Q: The target is a thermonuclease family protein from Ascidiaceihabitans sp.

Target sequence: MSGLPIRLNGLDGPELDERGGKAGKRFMQGLVLHKPVQCELTGAKTYDRWVGTCYFNGVDIAQIAVSEGHARDCPRYSRGRYKKFETSASRRIRRKSYCR

Starting minibinder: MKPFSPALRARLRALLRRDFRMSEKSAENFVDQLEQNQDFFGDLESFSDEKLREFFATMFGGNGEDDFSEVEMRLYRRDGKIILEYTNARLSLQ

The two are predicted to dock like this:
């Protein structure tokens, strides 16, 4: 398996080689296993990566990831949408500069 | 809506089937939806096979070696939005 995943819009999470990155990957894999997922695509200005907002049963997967401490809000792209779901764990994630 | 040429449709089907191992049903759905939603996806007639492969790899997050034969995939428009629906989604937090 060699594909790159769809990037969730408006989130800031650890890279795979950073603290919490592998745990976040395992969390997402377990969350969506054998479940239908609907991703609303954002229009791409380039083709280097598509970005989307993904749901199952109407529940925003990004919201779940933040509330479980695997990501935090990325205000530049979310307009603050996920801030209210942050926990102490998610707030300890270092915010990347492009998210300000 | 501008219909895709039969040649473009054949190129798209072949890429999706061969390089991404999509089922025939999924590939036909994708080609139909790309044709119907050119306002979102753009005009693909001028793309080389390399550029088309990159376009799909970007959408699926791969390098063209993916195998979607065990994953049901659908592309569709609902309420003006483009939806990619599939099982065992690969999502990125980074």
């Amino acid at each position: 398996m060699s594909g790159l995943p769809i990037r969730l819009n408006g989130l800031d999470g650890p890279e795979l080689d950073e603290r919490g990155g592998k745990a976040g990957k395992r969390f997402m894999q377990g969350l969506v296993l054998h479940k239908p997922v609907q991703c609303e695509l954002t229009g791409a200005k380039t083709y280097d990566r598509w970005v989307g907002t993904c749901y199952f049963n109407g529940v925003d997967i990004a919201q779940i990831a933040v509330s479980e401490g695997h990501a935090r809000d990325c205000p530049r792209y979310s307009r603050g949408r996920y801030k209210k779901f942050e926990t102490s764990a998610s707030r300890r994630i270092r915010r990347k500069s492009y998210c300000r | 809506m501008k219909p895709f040429s039969p040649a473009l449709r054949a190129r798209l089907r072949a890429l999706l089937r061969r390089d991404f191992r999509m089922s025939e049903k999924s590939a036909e759905n994708f080609v139909d939806q790309l044709e119907q939603n050119q306002d979102f996806f753009g005009d693909l007639e001028s793309f080389s096979d390399e550029k088309l492969r990159e376009f799909f790899a970007t959408m699926f997050g791969g390098n063209g070696e993916d195998d979607f034969s065990e994953v049901e995939m659908r592309l569709y428009r609902r309420d003006g939005k483009i939806i990619l629906e599939y099982t065992n989604a690969r999502l990125s937090l980074q």

A: All structures and binding effects discussed here are computed predictions rather than measurements.

Q: Round 1 is A89P, at a binder loop alanine that grazes target V32 and V37. What happens?

A: Predicted binding is essentially unchanged, so the starting design remains the parent sequence. The binder shifts, and proline only brushes target V32 and K35, suggesting a peripheral position.

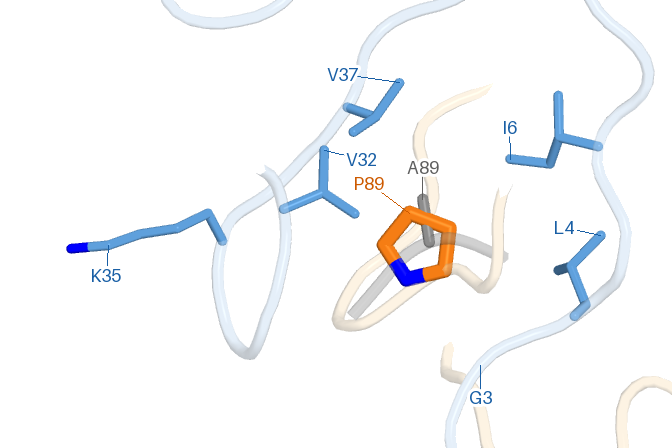
A89P near target V32, K35 and V37, with the old side chain gray, the new one orange and target residues blue. In every panel, a dashed line is a polar contact in that particular model; the text counts only contacts that most of the models share.

Q: Round 2 is N88V+L93F, both in loop positions. N88 hydrogen-bonds to the backbone of target H34, and L93 rests against target G24 and M28.

A: The pair is predicted to be harmless but is not kept. In a shifted pose, valine meets target P5 and L33 and bonds to H34 through its own backbone. Phenylalanine finds no lasting contact, so gains and losses may cancel.

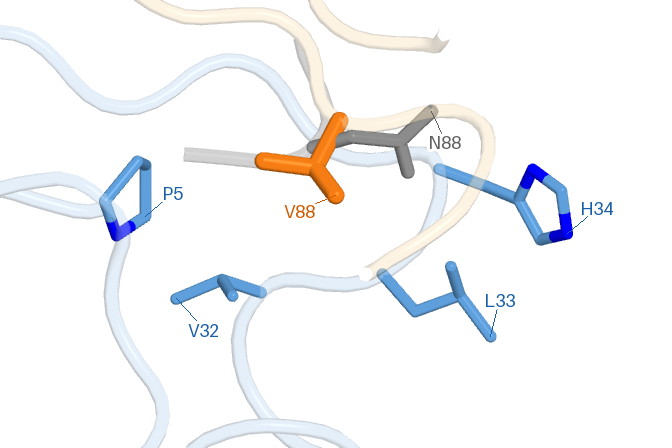
N88V beside target P5, L33 and H34.

Q: Round 3 is T58G+N88V. T58, in the binder's third helix, lies against target Y47 through W50 and hydrogen-bonds to the Y47 backbone; N88 bonds to target H34.

A: Predicted affinity increases, and this becomes the parent sequence. The binder repositions, with G58 and V88 making backbone hydrogen bonds to target W50 and H34, respectively. Binder F60 gains target I6 and R7, while V71 and V88 touch target P5. Removing a side chain may let the backbones approach, though this round cannot separate the two replacements.

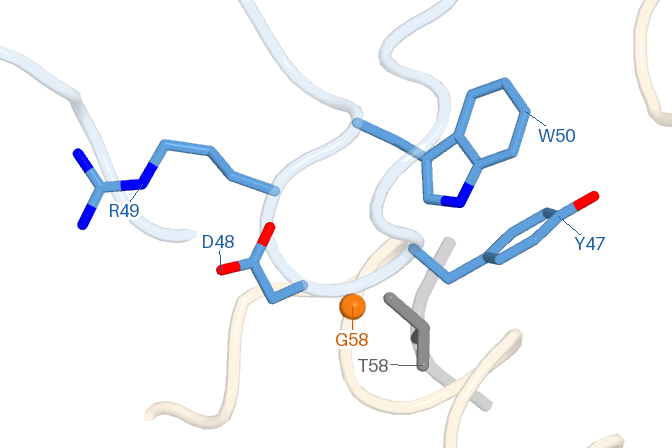
T58G with target Y47, D48, R49 and W50.

Q: What about Y86M in round 4? This tyrosine, in the binder's second strand, contacts target P5, I6 and V37 and pairs with the V37 backbone.

A: It is disfavored by the calculation and dropped. Methionine keeps those contacts, but binder F60 loses target I6 and R7. A rigid ring may support the surrounding interface better than a flexible chain.

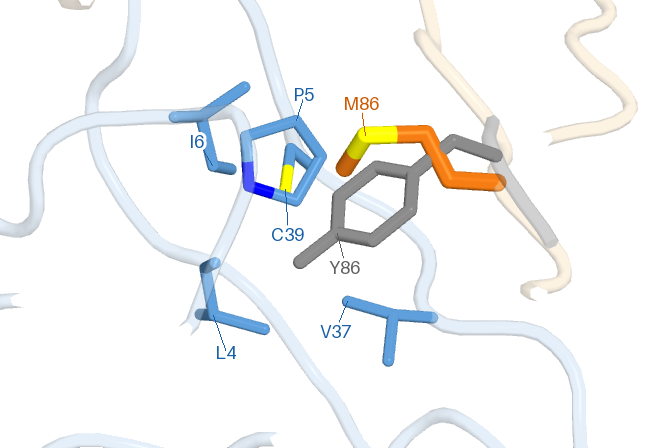
Y86M among target P5, I6 and V37.

Q: Round 5 is M59F, where the third helix leans on target W50.

A: This is predicted to boost binding and joins the parent sequence. Phenylalanine still meets W50, and binder E54, F55 and G61 gain backbone hydrogen bonds to target K45, W50 and P5, respectively. Binder F40 loses W50, and F60 loses I6 and R7. An aromatic ring against the tryptophan probably seats the helix better.

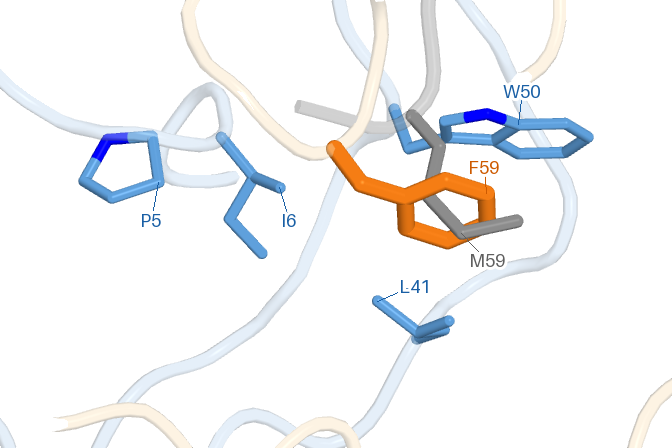
M59F near target L41 and W50, with the old binder laid onto the new pose.

Q: Round 6 is F60Y+Y76S. Helical F60 skims target P5, and Y76, in the first strand, skims target Q38.

A: Predicted affinity stays about level, and neither is kept. Y60 remains marginal and S76 has no stable target contact, so both positions seem to contribute little here.

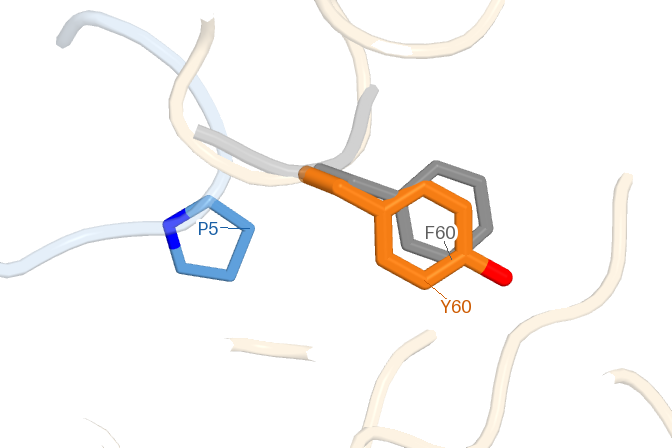
F60Y beside target P5.

Q: In round 7, K81R replaces a second-strand lysine that forms a salt bridge with target E40. What follows?

A: The replacement is predicted to be harmless, and the parent sequence stands. Arginine keeps the bridge, presumably because either positive side chain suits the glutamate.

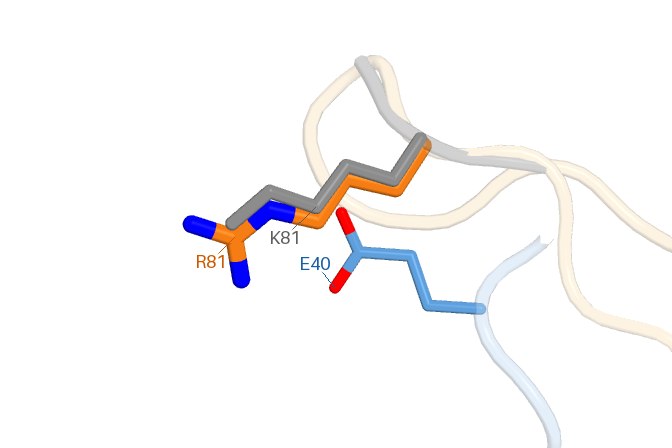
K81R with target E40.

Q: Round 8 is G58T, restoring threonine where glycine bonds to the backbone of target W50.

A: Predicted binding is reduced, so glycine stays. Threonine touches target K45, R49 and W50, but that backbone bond disappears, along with those from binder E54 and F55. This isolates position 58 and suggests that a side chain there holds the helix away.

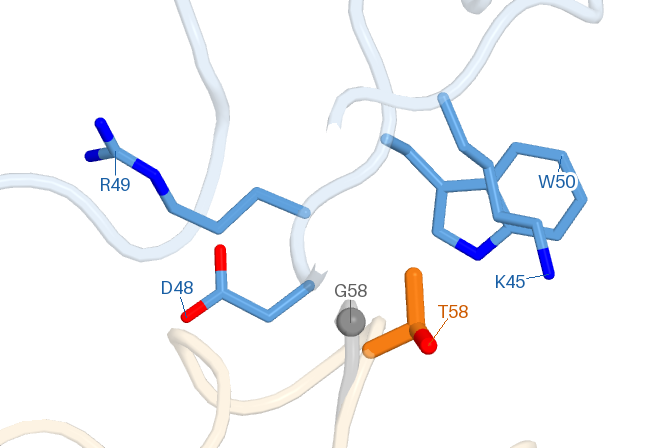
G58T among target K45, D48, R49 and W50.

Q: Round 9 is F40V, at a binder loop residue covering target L41, T42 and G43.

A: The calculation is roughly indifferent, and F40 is retained. Valine only just reaches G43, so the ring's full coverage appears dispensable.

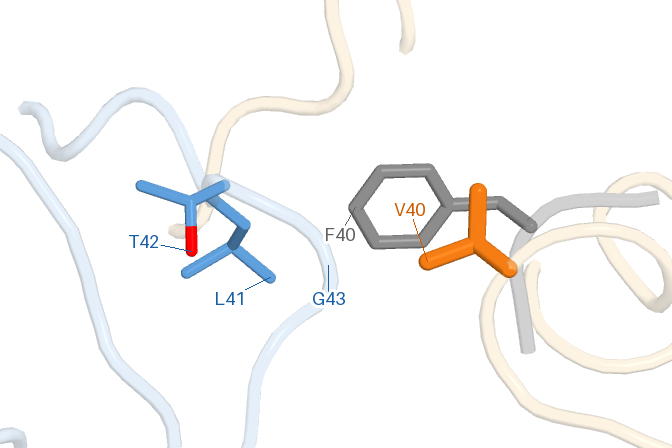
F40V near target L41, T42 and G43.

Q: And F40L in round 10, replacing that same ring over target L41 through G43?

A: Predicted affinity decreases sharply, and leucine is rejected. It makes no steady target contact, binder F41 loses target L41, and backbone bonds rearrange around the binder's G61 loop. The contacts do not explain why leucine fares so much worse than valine.

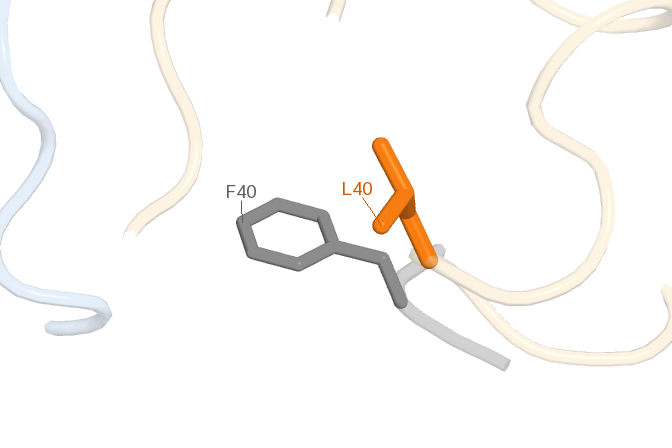
F40L, with the old binder laid onto the new pose and no target residue close enough to draw.

Q: Round 11 is Y86Q. The tyrosine now sits against target P5, V37 and C39.

A: This is predicted to be very harmful and is discarded. Glutamine keeps P5 and the backbone bond to V37 but no longer packs against V37 or C39, and binder F68 loses target L4. As with methionine, the missing ring probably matters, and a polar amide suits this nonpolar patch even less.

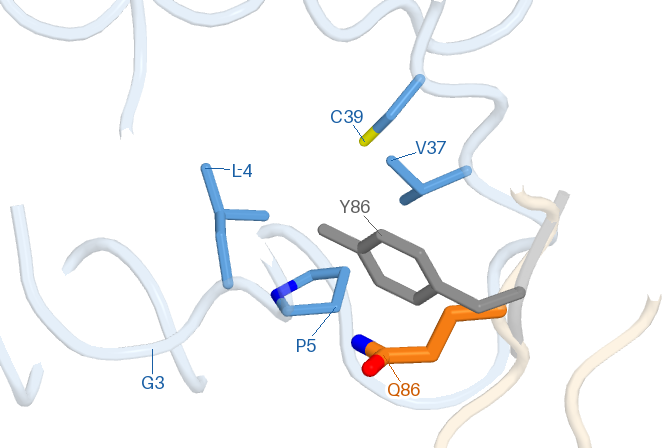
Y86Q with target P5, V37 and C39.

Q: Round 12 is G62A, in a binder loop lightly touching target D48 and R49.

A: Alanine is predicted to diminish binding and is left out. It has no lasting target contact, and binder N63 and D66 lose hydrogen bonds to target D48 and Q29. The loop may need a backbone shape that glycine adopts more easily.

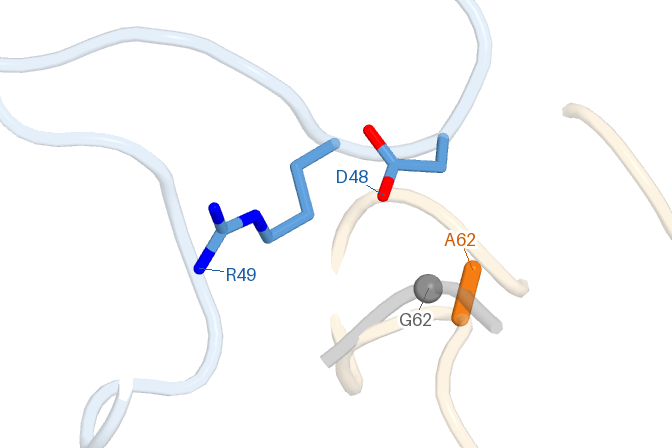
G62A near target D48 and R49.

Q: Round 13 is G58I+L84Q. G58 bonds to target W50, while second-strand L84 nestles against target I6 and L41 and pairs with the C39 backbone.

A: Predicted binding is greatly reduced, so neither carries forward. The pose moves, and isoleucine lacks the W50 bond. Glutamine keeps C39 and L41 but loses I6. Bulk at 58 and polarity at 84 could each be responsible.

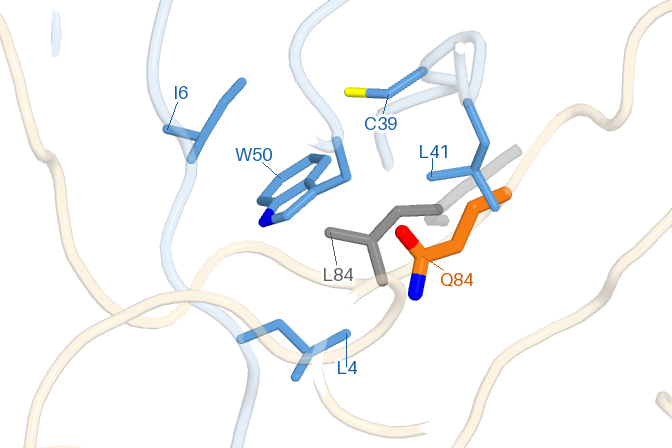
L84Q among target I6, C39 and L41.

Q: What of L75W+Y86L in round 14? First-strand L75 grazes target L41, and Y86 contacts target P5, V37 and C39.

A: The pair is strongly disfavored by the calculation and set aside. Tryptophan settles against L41, but leucine retains only P5 and the V37 backbone bond. That fits the earlier losses at 86, although the bulky tryptophan may share the blame.

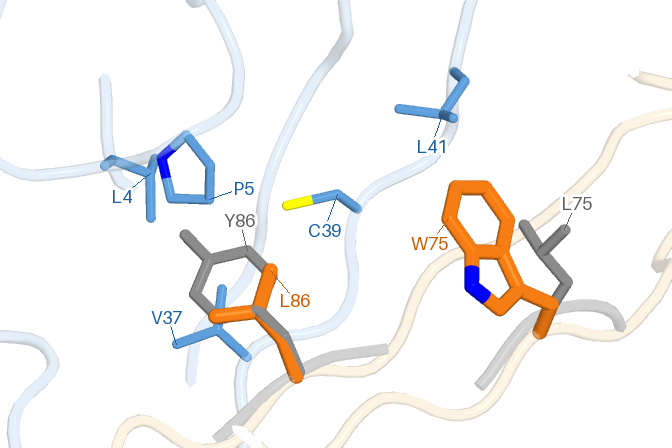
L75W+Y86L with target P5, V37, C39 and L41.

Q: Round 15 is E54N+F55H, in the third helix. Their backbones bond to target K45 and W50, respectively, and F55 also lies against W50.

A: Predicted affinity decreases steeply, leaving the parent sequence in place. Both new residues keep those contacts, which therefore do not explain the drop. Elsewhere, binder F41 loses target L41, and D66 loses its salt bridge to target K25 as D67 gains one. Histidine's greater polarity or the lost negative charge might matter.

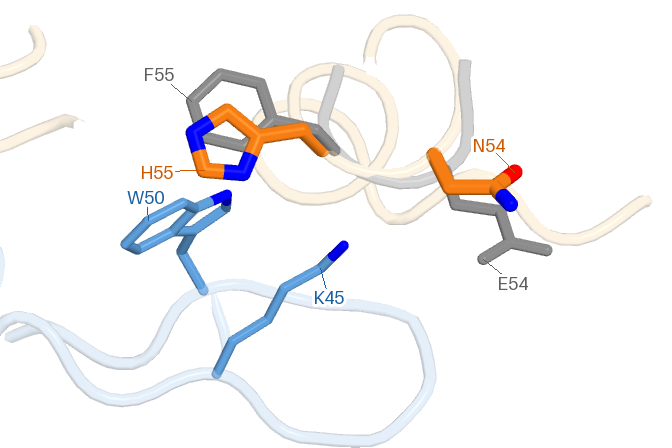
E54N+F55H beside target K45 and W50.

Q: Round 16 is T87L, where the second strand meets target H34 and K35.

A: Predicted binding is about unchanged, and threonine stays. Leucine also reaches target P36, but extra contact with this loop apparently adds little.

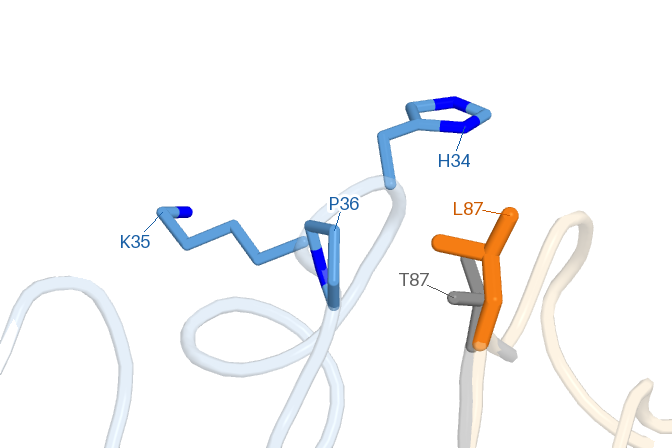
T87L with target H34, K35 and P36.

Q: Which design comes out best overall?

A: The round 5 design, carrying T58G+M59F+N88V, whose predicted binding is greatly improved over the start.

Final sequence: MKPFSPALRARLRALLRRDFRMSEKSAENFVDQLEQNQDFFGDLESFSDEKLREFFAGFFGGNGEDDFSEVEMRLYRRDGKIILEYTVARLSLQ

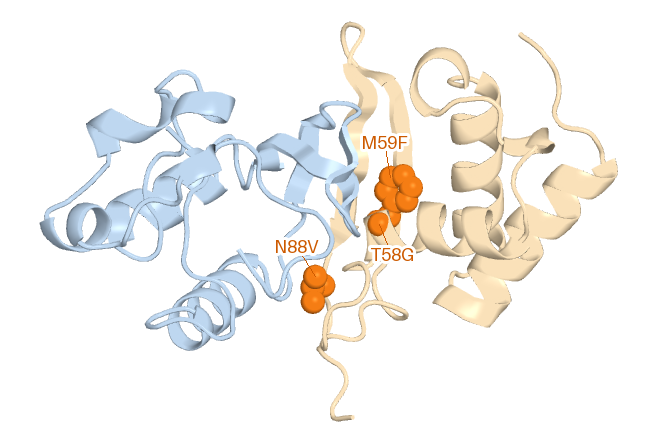
The whole final complex, with the target pale blue, the binder pale orange and side chains that differ from the start as orange spheres.

Q: What does this target want from a binder?

A: The predictions favor two main contact regions. One is a binder strand whose I82, L84 and Y86 pair with the backbone of target L41, C39 and V37. Aromatic tyrosine does best among the residues tried at 86, a nonpolar side chain probably suits 84, and lysine or arginine at 81 complements target E40. The other is a helix set close against target W50, with glycine at 58 and phenylalanine at 59, and perhaps also at 55. Glycine is favored at 62 in the following loop, while valine at 88 has no separately established benefit.

Binder positions 60, 76, 87 and 89 appear tolerant of the changes tried. The predictions argue against adding side chains at 58 or 62, removing the ring at 86, or placing leucine at 40, even though valine is tolerated there.